Interviewer: The target is a phosphohydrolase, or possibly one domain of it: MKEDLSQFIGLSDSRLFHMRGVAYKSYELARNVFKMEEDKARSLFTMGLMHDFAYAFVENQTEHEHEGGRILELSGFNWAEAVFNHGDPDADNWTDELLILNLADMTTSPDGKPITIGQRLEDIENRYGTDSIQATKARKLNKRIKEELAKRNLIIPNL

The starting minibinder has 63 residues: MSFDLDDDDLDDLFDSFYDEALDEFRKVLKRAAKKLVKRYAKGDDEKSRRRARRLERFLRRLD

Backbone model:
């Protein structure tokens, strides 16, 4: 990549490309699906770009959502709660921003390319097994994403 | 704005967004990380001290 993603030293190139892909997708969803204003959509681009930064310093990968969100909360970043809750199908309050982040994350491959939720689920099931904790959590998350889109009467083609 | 562009076109379109996002990201991290480094450094356990050190290194590299 030709950007300065290396500034997030401690993350693999694949992770950095994933974060960039999520940024692009978050902006696209904000503008084209949620019809948000440009300033808000740009802040969601920043949220997507930052959402996985805590992997650079957590020892346990399952801590990265909470640590990233906590750091952002201390700074006053508007979407810190979405970062804190991303990937959790059981989060109580699904704001538009959390929905966008989860959807963008589940439609961006581990190396940053656009994919469908179906392709993402298949990859997870093949890697970890259909009955794994990872696959079970991913299926619950995708069910919740679809429910939250339906509540808002939002339609995304080729989801 | 059109989003029917290929990967190279998307990169070109978002280069200015990327610079702006990096600037905001640096500001956010500097504000929060300084507070959190102090909090972790006061911890009595090795895990907290390691988190502080790693976050400090990360923060220095953003400059």
């Amino acid at each position: 990549m030709k950007e300065d993603l290396s500034q997030f030293i401690g993350l693999s190139d694949s992770r950095l490309f994933h974060m960039r892909g999520v940024a692009y997708k978050s902006y696209e969803l904000a503008r084209n699906v949620f019809k948000m204003e440009e300033d808000k959509a740009r802040s969601l681009f920043t949220m997507g770009l930052m959402h996985d930064f805590a992997y650079a310093f957590v020892e346990n990968q399952t801590e990265h959502e909470h640590e990233g969100g906590r750091i952002l909360e201390l700074s006053g970043f508007n979407w810190a709660e979405a970062v804190f809750n991303h990937g959790d199908p059981d989060a109580d309050n699904w704001t538009d921003e959390l929905l966008i982040l989860n959807l963008a994350d589940m439609t961006t491959s581990p190396d940053g390319k656009p994919i469908t939720i179906g392709q993402r689920l298949e990859d997870i099931e093949n890697r970890y097994g259909t009955d794994s904790i990872q696959a079970t959590k991913a299926r619950k998350l995708n069910k919740r994403i679809k429910e939250e889109l339906a509540k808002r009467n939002l339609i995304i083609p080729n989801l | 704005m059109s989003f029917d562009l290929d990967d190279d076109d998307l990169d070109d379109l978002f280069d200015s967004f990327y610079d702006e996002a990096l600037d905001e990201f640096r500001k956010v991290l500097k504000r929060a990380a300084k507070k959190l480094v102090k909090r972790y450094a006061k911890g009595d356990d090795e895990k907290s001290r390691r988190r502080a050190r790693r976050l400090e290194r990360f923060l220095r590299r953003l400059d």

Where do they meet?

Designer: The binder's two helices cover a hydrophobic surface that includes target Phe8, Phe45, Met50, Phe53 and Phe57, bordered by charged residues such as Arg42. All structures and outcomes here are computed predictions about that interface, not measurements.

Interviewer: What happens with the binder swaps E20A+L36K+L55M+L62R?

Designer: Binder Glu20 pairs with target Arg42, while the leucines cover target Ile71, Leu74, Phe57, Gln7 and Phe8. Predicted affinity falls, so the starting design remains our reference, the best so far. The variant cannot be placed reliably, but charges at hydrophobic contacts may be costly.

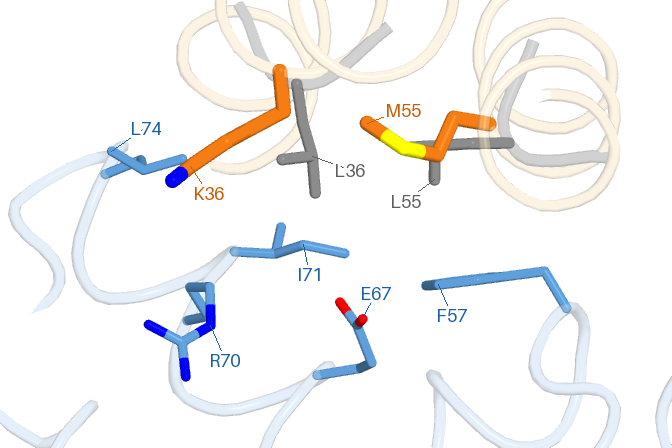
L36K+L55M, overlaid on the earlier pose near target Phe57, Ile71 and Leu74, with old side chains gray, new ones orange and target residues blue. The close-ups each come from a single predicted structure, whose polar contacts are dashed; the text goes by what most predictions agree on, which may be fewer bonds.

Interviewer: And F17L+A33F+K35R?

Designer: Binder Phe17 meets target Tyr27, Arg42 and Phe45; binder Ala33 has no steady partner, and Lys35 grazes target Leu74. Predicted affinity rises, making this the reference. Leucine keeps the same partners, the new ring reaches target Phe57 and Ile71, and arginine hydrogen-bonds to the target's Leu74 backbone. Either addition could explain the gain.

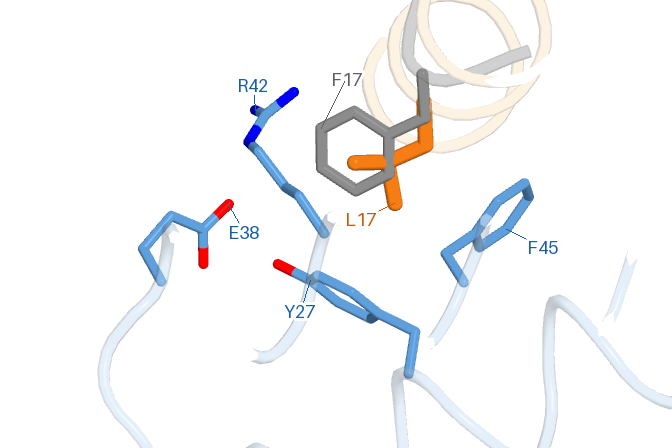
F17L beside target Tyr27, Arg42 and Phe45.

Interviewer: What about L13F+L22I+F25W+L36R?

Designer: Binder Leu13 skims target Tyr27, binder Leu22 and Phe25 sit against target Leu5 and Phe8, and binder Leu36 covers target Ile71 and Leu74. Predicted affinity falls sharply. Tryptophan reaches target Met19, but isoleucine keeps only target Leu5, and arginine trades hydrophobic packing for a salt bridge to target Glu67. Lost packing or crowding may be responsible.

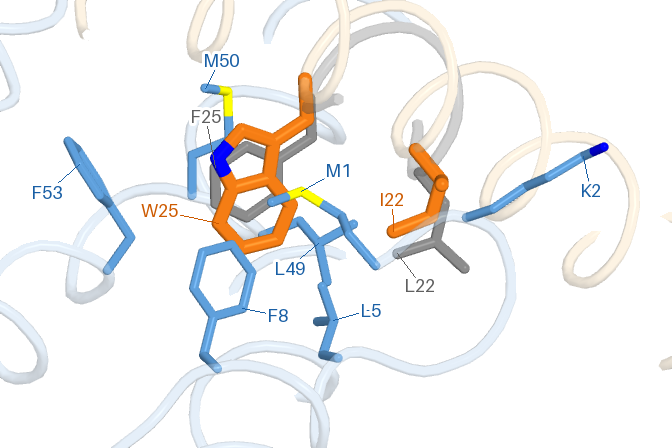
F25W+L22I among target Leu5, Phe8, Leu49 and Met50.

Interviewer: How does D15N+F25H+L29E fare?

Designer: Binder Asp15 pairs with target Lys2, and binder Phe25 and Leu29 both touch target Phe53. This design is predicted to bind much more weakly. The salt bridge disappears, glutamate makes only glancing contacts, and the binder shifts. Histidine still meets target Phe8 and Met50, but this oily patch probably compensates polar groups poorly for losing water.

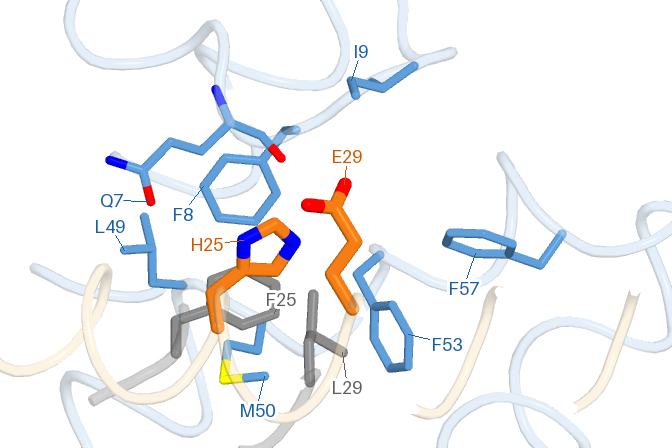
F25H+L29E near target Phe8, Met50, Phe53 and Phe57.

Interviewer: What does L17K+Y18F+V28I do?

Designer: Binder Leu17 lies against target Tyr27, Arg42 and Phe45, the tyrosine hydrogen-bonds to target Asp4 and Leu5, and the valine touches target Phe77. Predicted affinity is lower. Lysine pairs with target Glu38, but leaves Phe45 and sits near positive Arg42. That repulsion may hurt, as may losing the tyrosine's hydrogen bonds.

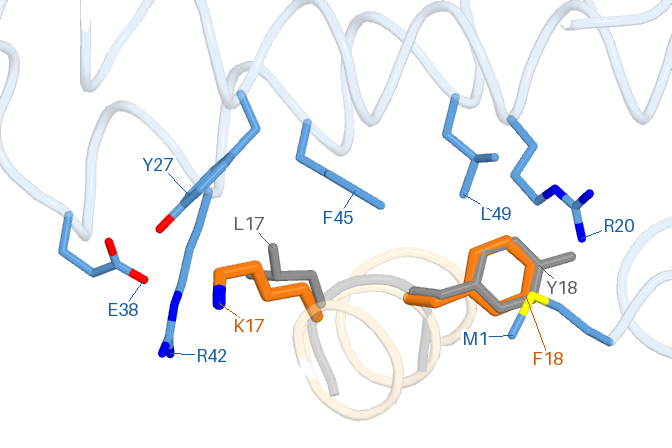
Y18F+L17K with target Arg20, Glu38, Arg42 and Phe45.

Interviewer: And F14L+F25Y+R54F?

Designer: Binder Phe14 touches target Tyr24, binder Phe25 occupies the pocket around target Phe8 and Met50, and binder Arg54 brushes target Phe57. Predicted affinity is about the same, so the reference stays. Leucine retains its partner, tyrosine exchanges target Leu5 and Ile9 for Gln7, and the new phenylalanine rests on target Phe57. Small gains and losses may cancel.

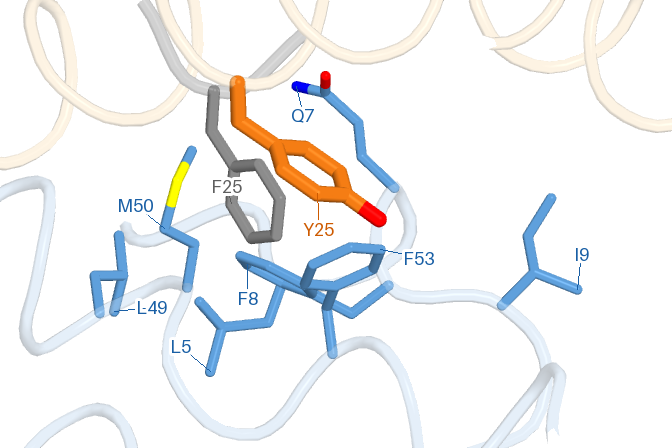
F25Y amid target Gln7, Phe8, Met50 and Phe53.

Interviewer: What comes of S16E+F25M+L55A?

Designer: Binder Ser16 scarcely reaches target Arg42, while binder Phe25 fills that pocket and Leu55 lacks a steady contact. Predicted affinity rises greatly, and this becomes the reference. Glutamate pairs with target Arg42, methionine nestles among target Leu5, Phe8, Leu49 and Met50, and alanine meets target Phe57. Flexible methionine may fit better, and small alanine may let the helices settle, but their effects are not separated.

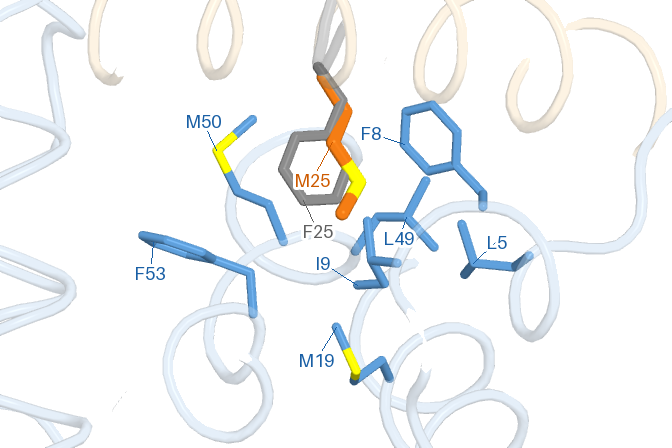
F25M among target Leu5, Phe8, Leu49 and Met50.

Interviewer: From there, what about M25I+A32Y+F33L?

Designer: Besides the pocket methionine, this changes binder Ala32, on target Ile71, and binder Phe33, on target Phe53, Phe57 and Ile71. Predicted affinity is far lower. Isoleucine misses target Phe8, tyrosine adds no partner, and leucine only grazes target Phe57. Hydrophobicity alone seems insufficient without suitable shape and reach.

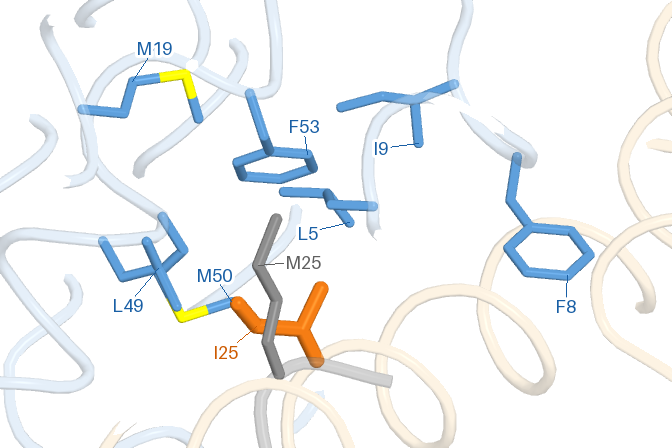
M25I with target Leu5, Phe8, Leu49 and Met50.

Interviewer: How about M1Q+E20Q+A21G+G43E?

Designer: Binder Met1 and Gly43 make little or no contact, the old glutamate pairs with target Arg42, and the alanine touches target Phe45 and Thr46. Predicted affinity hardly moves. Binder Gln20 hydrogen-bonds to target Arg42, perhaps substituting for the salt bridge, while glycine makes only faint contacts.

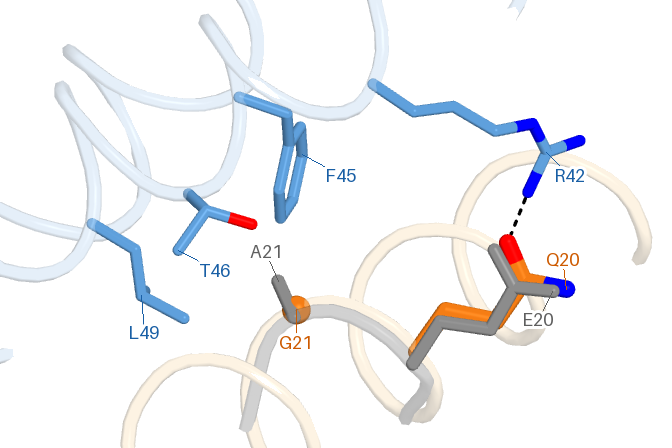
A21G+E20Q beside target Arg42, Phe45 and Thr46.

Interviewer: And D19Y+L36T+R54W?

Designer: Binder Asp19 brushes target Lys2, and binder Leu36 covers target Phe57, Ile71 and Leu74. Binder Arg54 bonds to the target's Phe57 backbone and Glu59. This design is predicted to bind far more weakly. Tyrosine finds target Met1, but threonine hardly reaches the leucine's partners, and tryptophan rests on target Phe57 without either polar bond. Both losses plausibly matter.

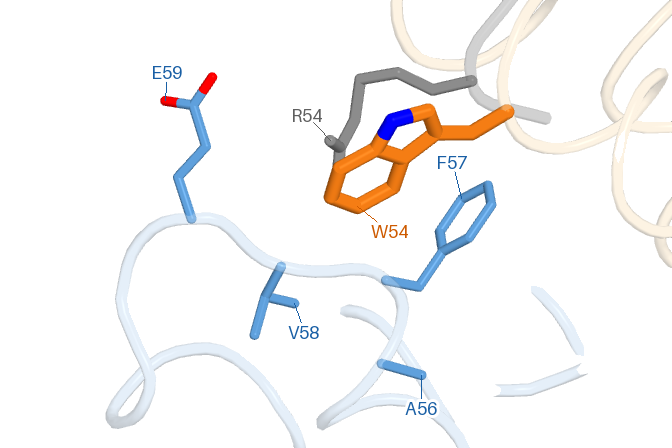
R54W near target Ala56, Phe57 and Glu59.

Interviewer: What happens with L13F+F14V+A21G+R51L?

Designer: Binder Leu13 and Phe14 together cover target Tyr27 and Tyr24. The alanine meets target Phe45 and Thr46, and the arginine has no steady partner. Predicted affinity is higher, giving a new reference. Phenylalanine keeps target Tyr27, and valine touches target Tyr24, adding a hydrogen bond from its own backbone. Glycine and leucine only skim the target. The contacts don't clearly explain the gain, since that bond also appears in the earlier, neutral A21G design.

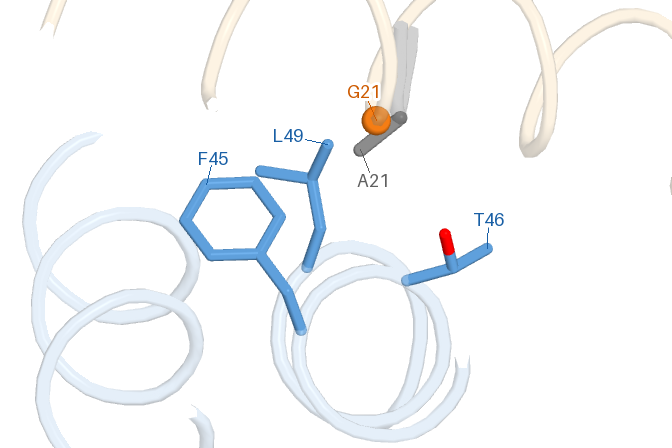
A21G facing target Phe45, Thr46 and Leu49.

Interviewer: What does L17Y+R26W+R61Y do?

Designer: Binder Leu17 sits among target Tyr24, Tyr27, Arg42 and Phe45, while both arginines graze target Phe8. Predicted affinity falls steeply. Binder Trp26 and Tyr61 gain packing around target Gln7, but binder Tyr17 loses both target tyrosines, and binder Val14 loses its hydrogen bond. A bulky, polar-tipped ring may fit position 17 poorly.

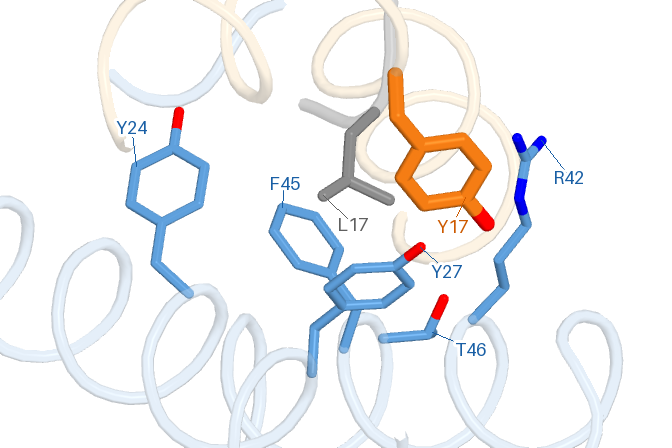
L17Y among target Tyr24, Tyr27, Arg42 and Phe45.

Interviewer: And V14Y+V28Y+R39E+F58Y?

Designer: In order, the old residues touch target Tyr24; Met50 and Phe77; Leu74, faintly; and Ile9 and Ala56. Predicted affinity is essentially unchanged. The tyrosines keep those partners, suggesting room to spare, and glutamate pairs with target Arg70 without a net benefit for the design.

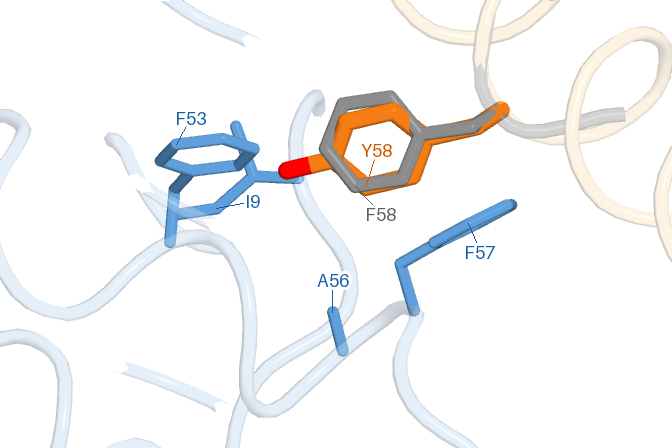
F58Y near target Ile9, Phe53 and Ala56.

Interviewer: How does D6Y+Y18F+V28I fare?

Designer: Binder Asp6 has no steady contact, the tyrosine lies on target Arg20, Phe45 and Leu49, and the valine meets target Met50 and Phe77. Predicted affinity holds level. Phenylalanine and isoleucine preserve that packing, and position 6 stays free. This points to L17K as the likely problem in L17K+Y18F+V28I, although the reference differs.

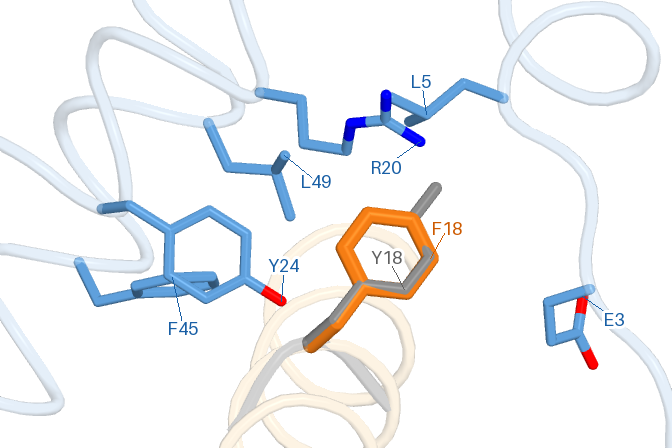
Y18F beside target Leu5, Arg20, Phe45 and Leu49.

Interviewer: What about D6Y+Y18F+R54K?

Designer: The first two swaps recur, and binder Arg54 touches target Phe57 and hydrogen-bonds to its backbone. Predicted affinity is similar. Phenylalanine still meets target Arg20 and Phe45, and lysine reproduces both arginine contacts, probably making it an adequate substitute.

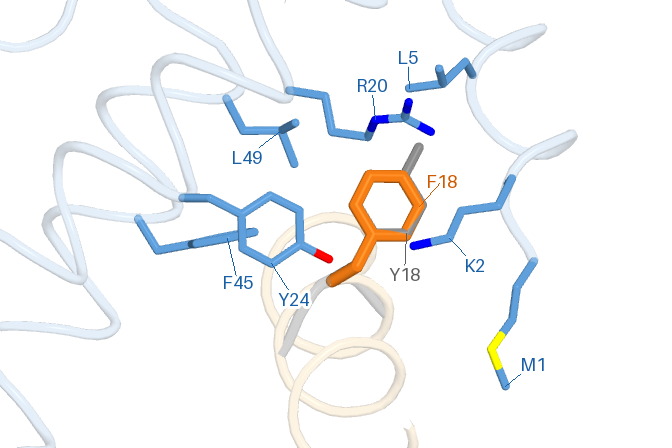
Y18F with target Met1, Leu5, Arg20 and Phe45.

Interviewer: And L5V+Y18F+R54K?

Designer: Here the loop swap removes binder Leu5, which has no lasting partner. Predicted affinity barely changes. Valine is equally unengaged, lysine keeps its bond, and phenylalanine stays on target Arg20 and Phe45. The hydroxyl of binder Tyr18 appears dispensable.

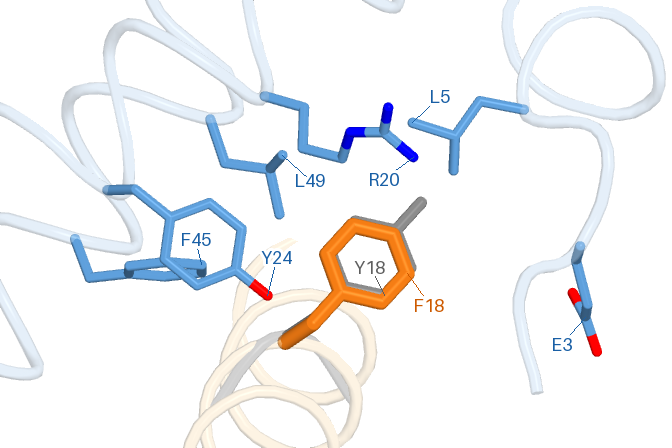
Y18F near target Arg20, Tyr24 and Phe45.

Interviewer: What comes of E20D+R26M+R50V?

Designer: Binder Glu20 and Arg50 pair with target Arg42 and Glu59 respectively, and binder Arg26 brushes target Phe8. The design is predicted to bind about as tightly. Aspartate keeps the salt bridge, while methionine and valine make no steady contact. Binder Arg54 picks up target Glu59, possibly compensating.

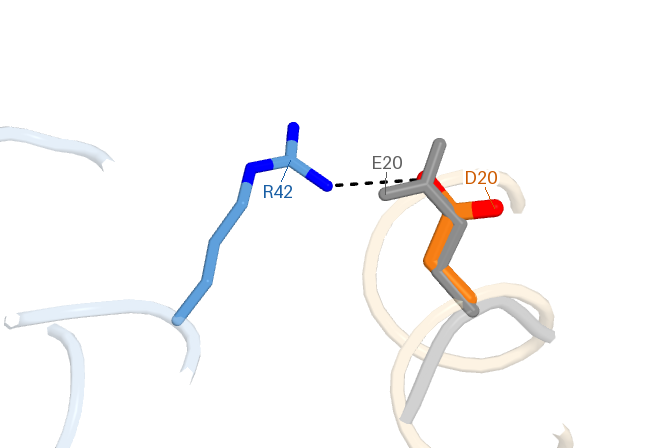
E20D beside target Arg42.

Interviewer: And E20Q+V28I+R54K?

Designer: The old residues meet target Arg42, the Met50 and Phe77 patch, and Phe57, respectively. Predicted affinity stays much the same. Glutamine replaces the salt bridge with a hydrogen bond, and the others keep their partners, which probably explains the tolerance.

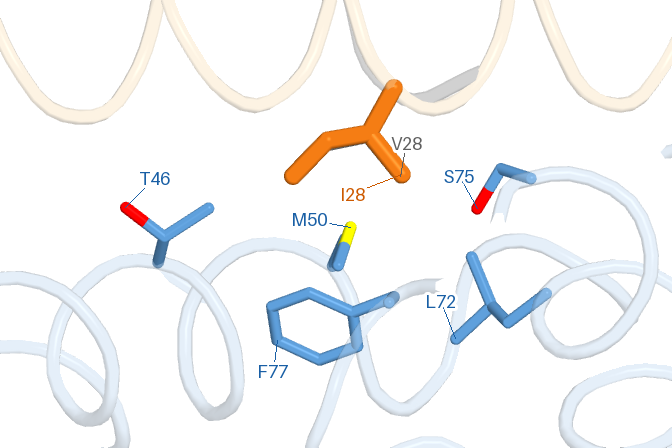
V28I among target Met50, Ser75 and Phe77.

Interviewer: Which design is best overall?

Designer: The one carrying F17L+A33F+K35R, S16E+F25M+L55A and L13F+F14V+A21G+R51L. Its interface is confidently modelled, and it is predicted to bind far more tightly than the start: MSFDLDDDDLDDFVDELYDEGLDEMRKVLKRAFKRLVKRYAKGDDEKSRRLARRAERFLRRLD

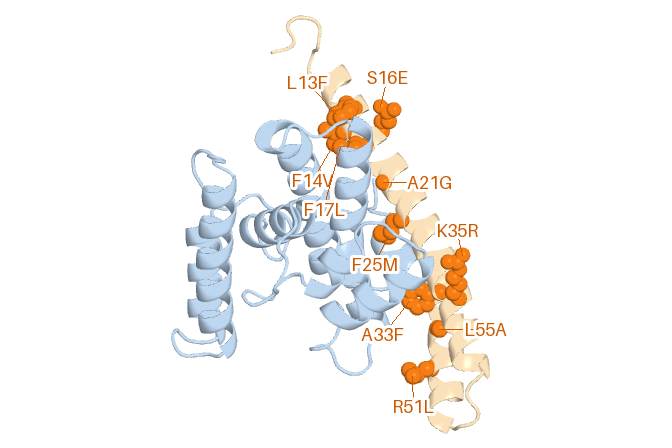
The whole final complex, with the target pale blue, the binder pale orange and side chains changed from the start as orange spheres.

Interviewer: So what does this target want from a binder?

Designer: The predictions favor a well-fitted hydrophobic face, though grouped swaps leave individual credit uncertain. That means binder leucine at 17 against target Tyr27 and Phe45, an aromatic ring at 18, and flexible methionine at 25 between target Phe8 and Met50. Further along, it means binder Leu29, Phe33 and Leu36 over target Phe53, Phe57 and Ile71, with small binder Ala55 nearby.

At the rim, they favor an acid or amide at binder position 20 for target Arg42, arginine at 35 for the target's Leu74 backbone, and arginine or lysine at 54 for its Phe57 backbone. They argue against charged or polar residues at binder positions 17, 29 and 36, against tryptophan, histidine or isoleucine at 25, and against shrinking the side chain at 33.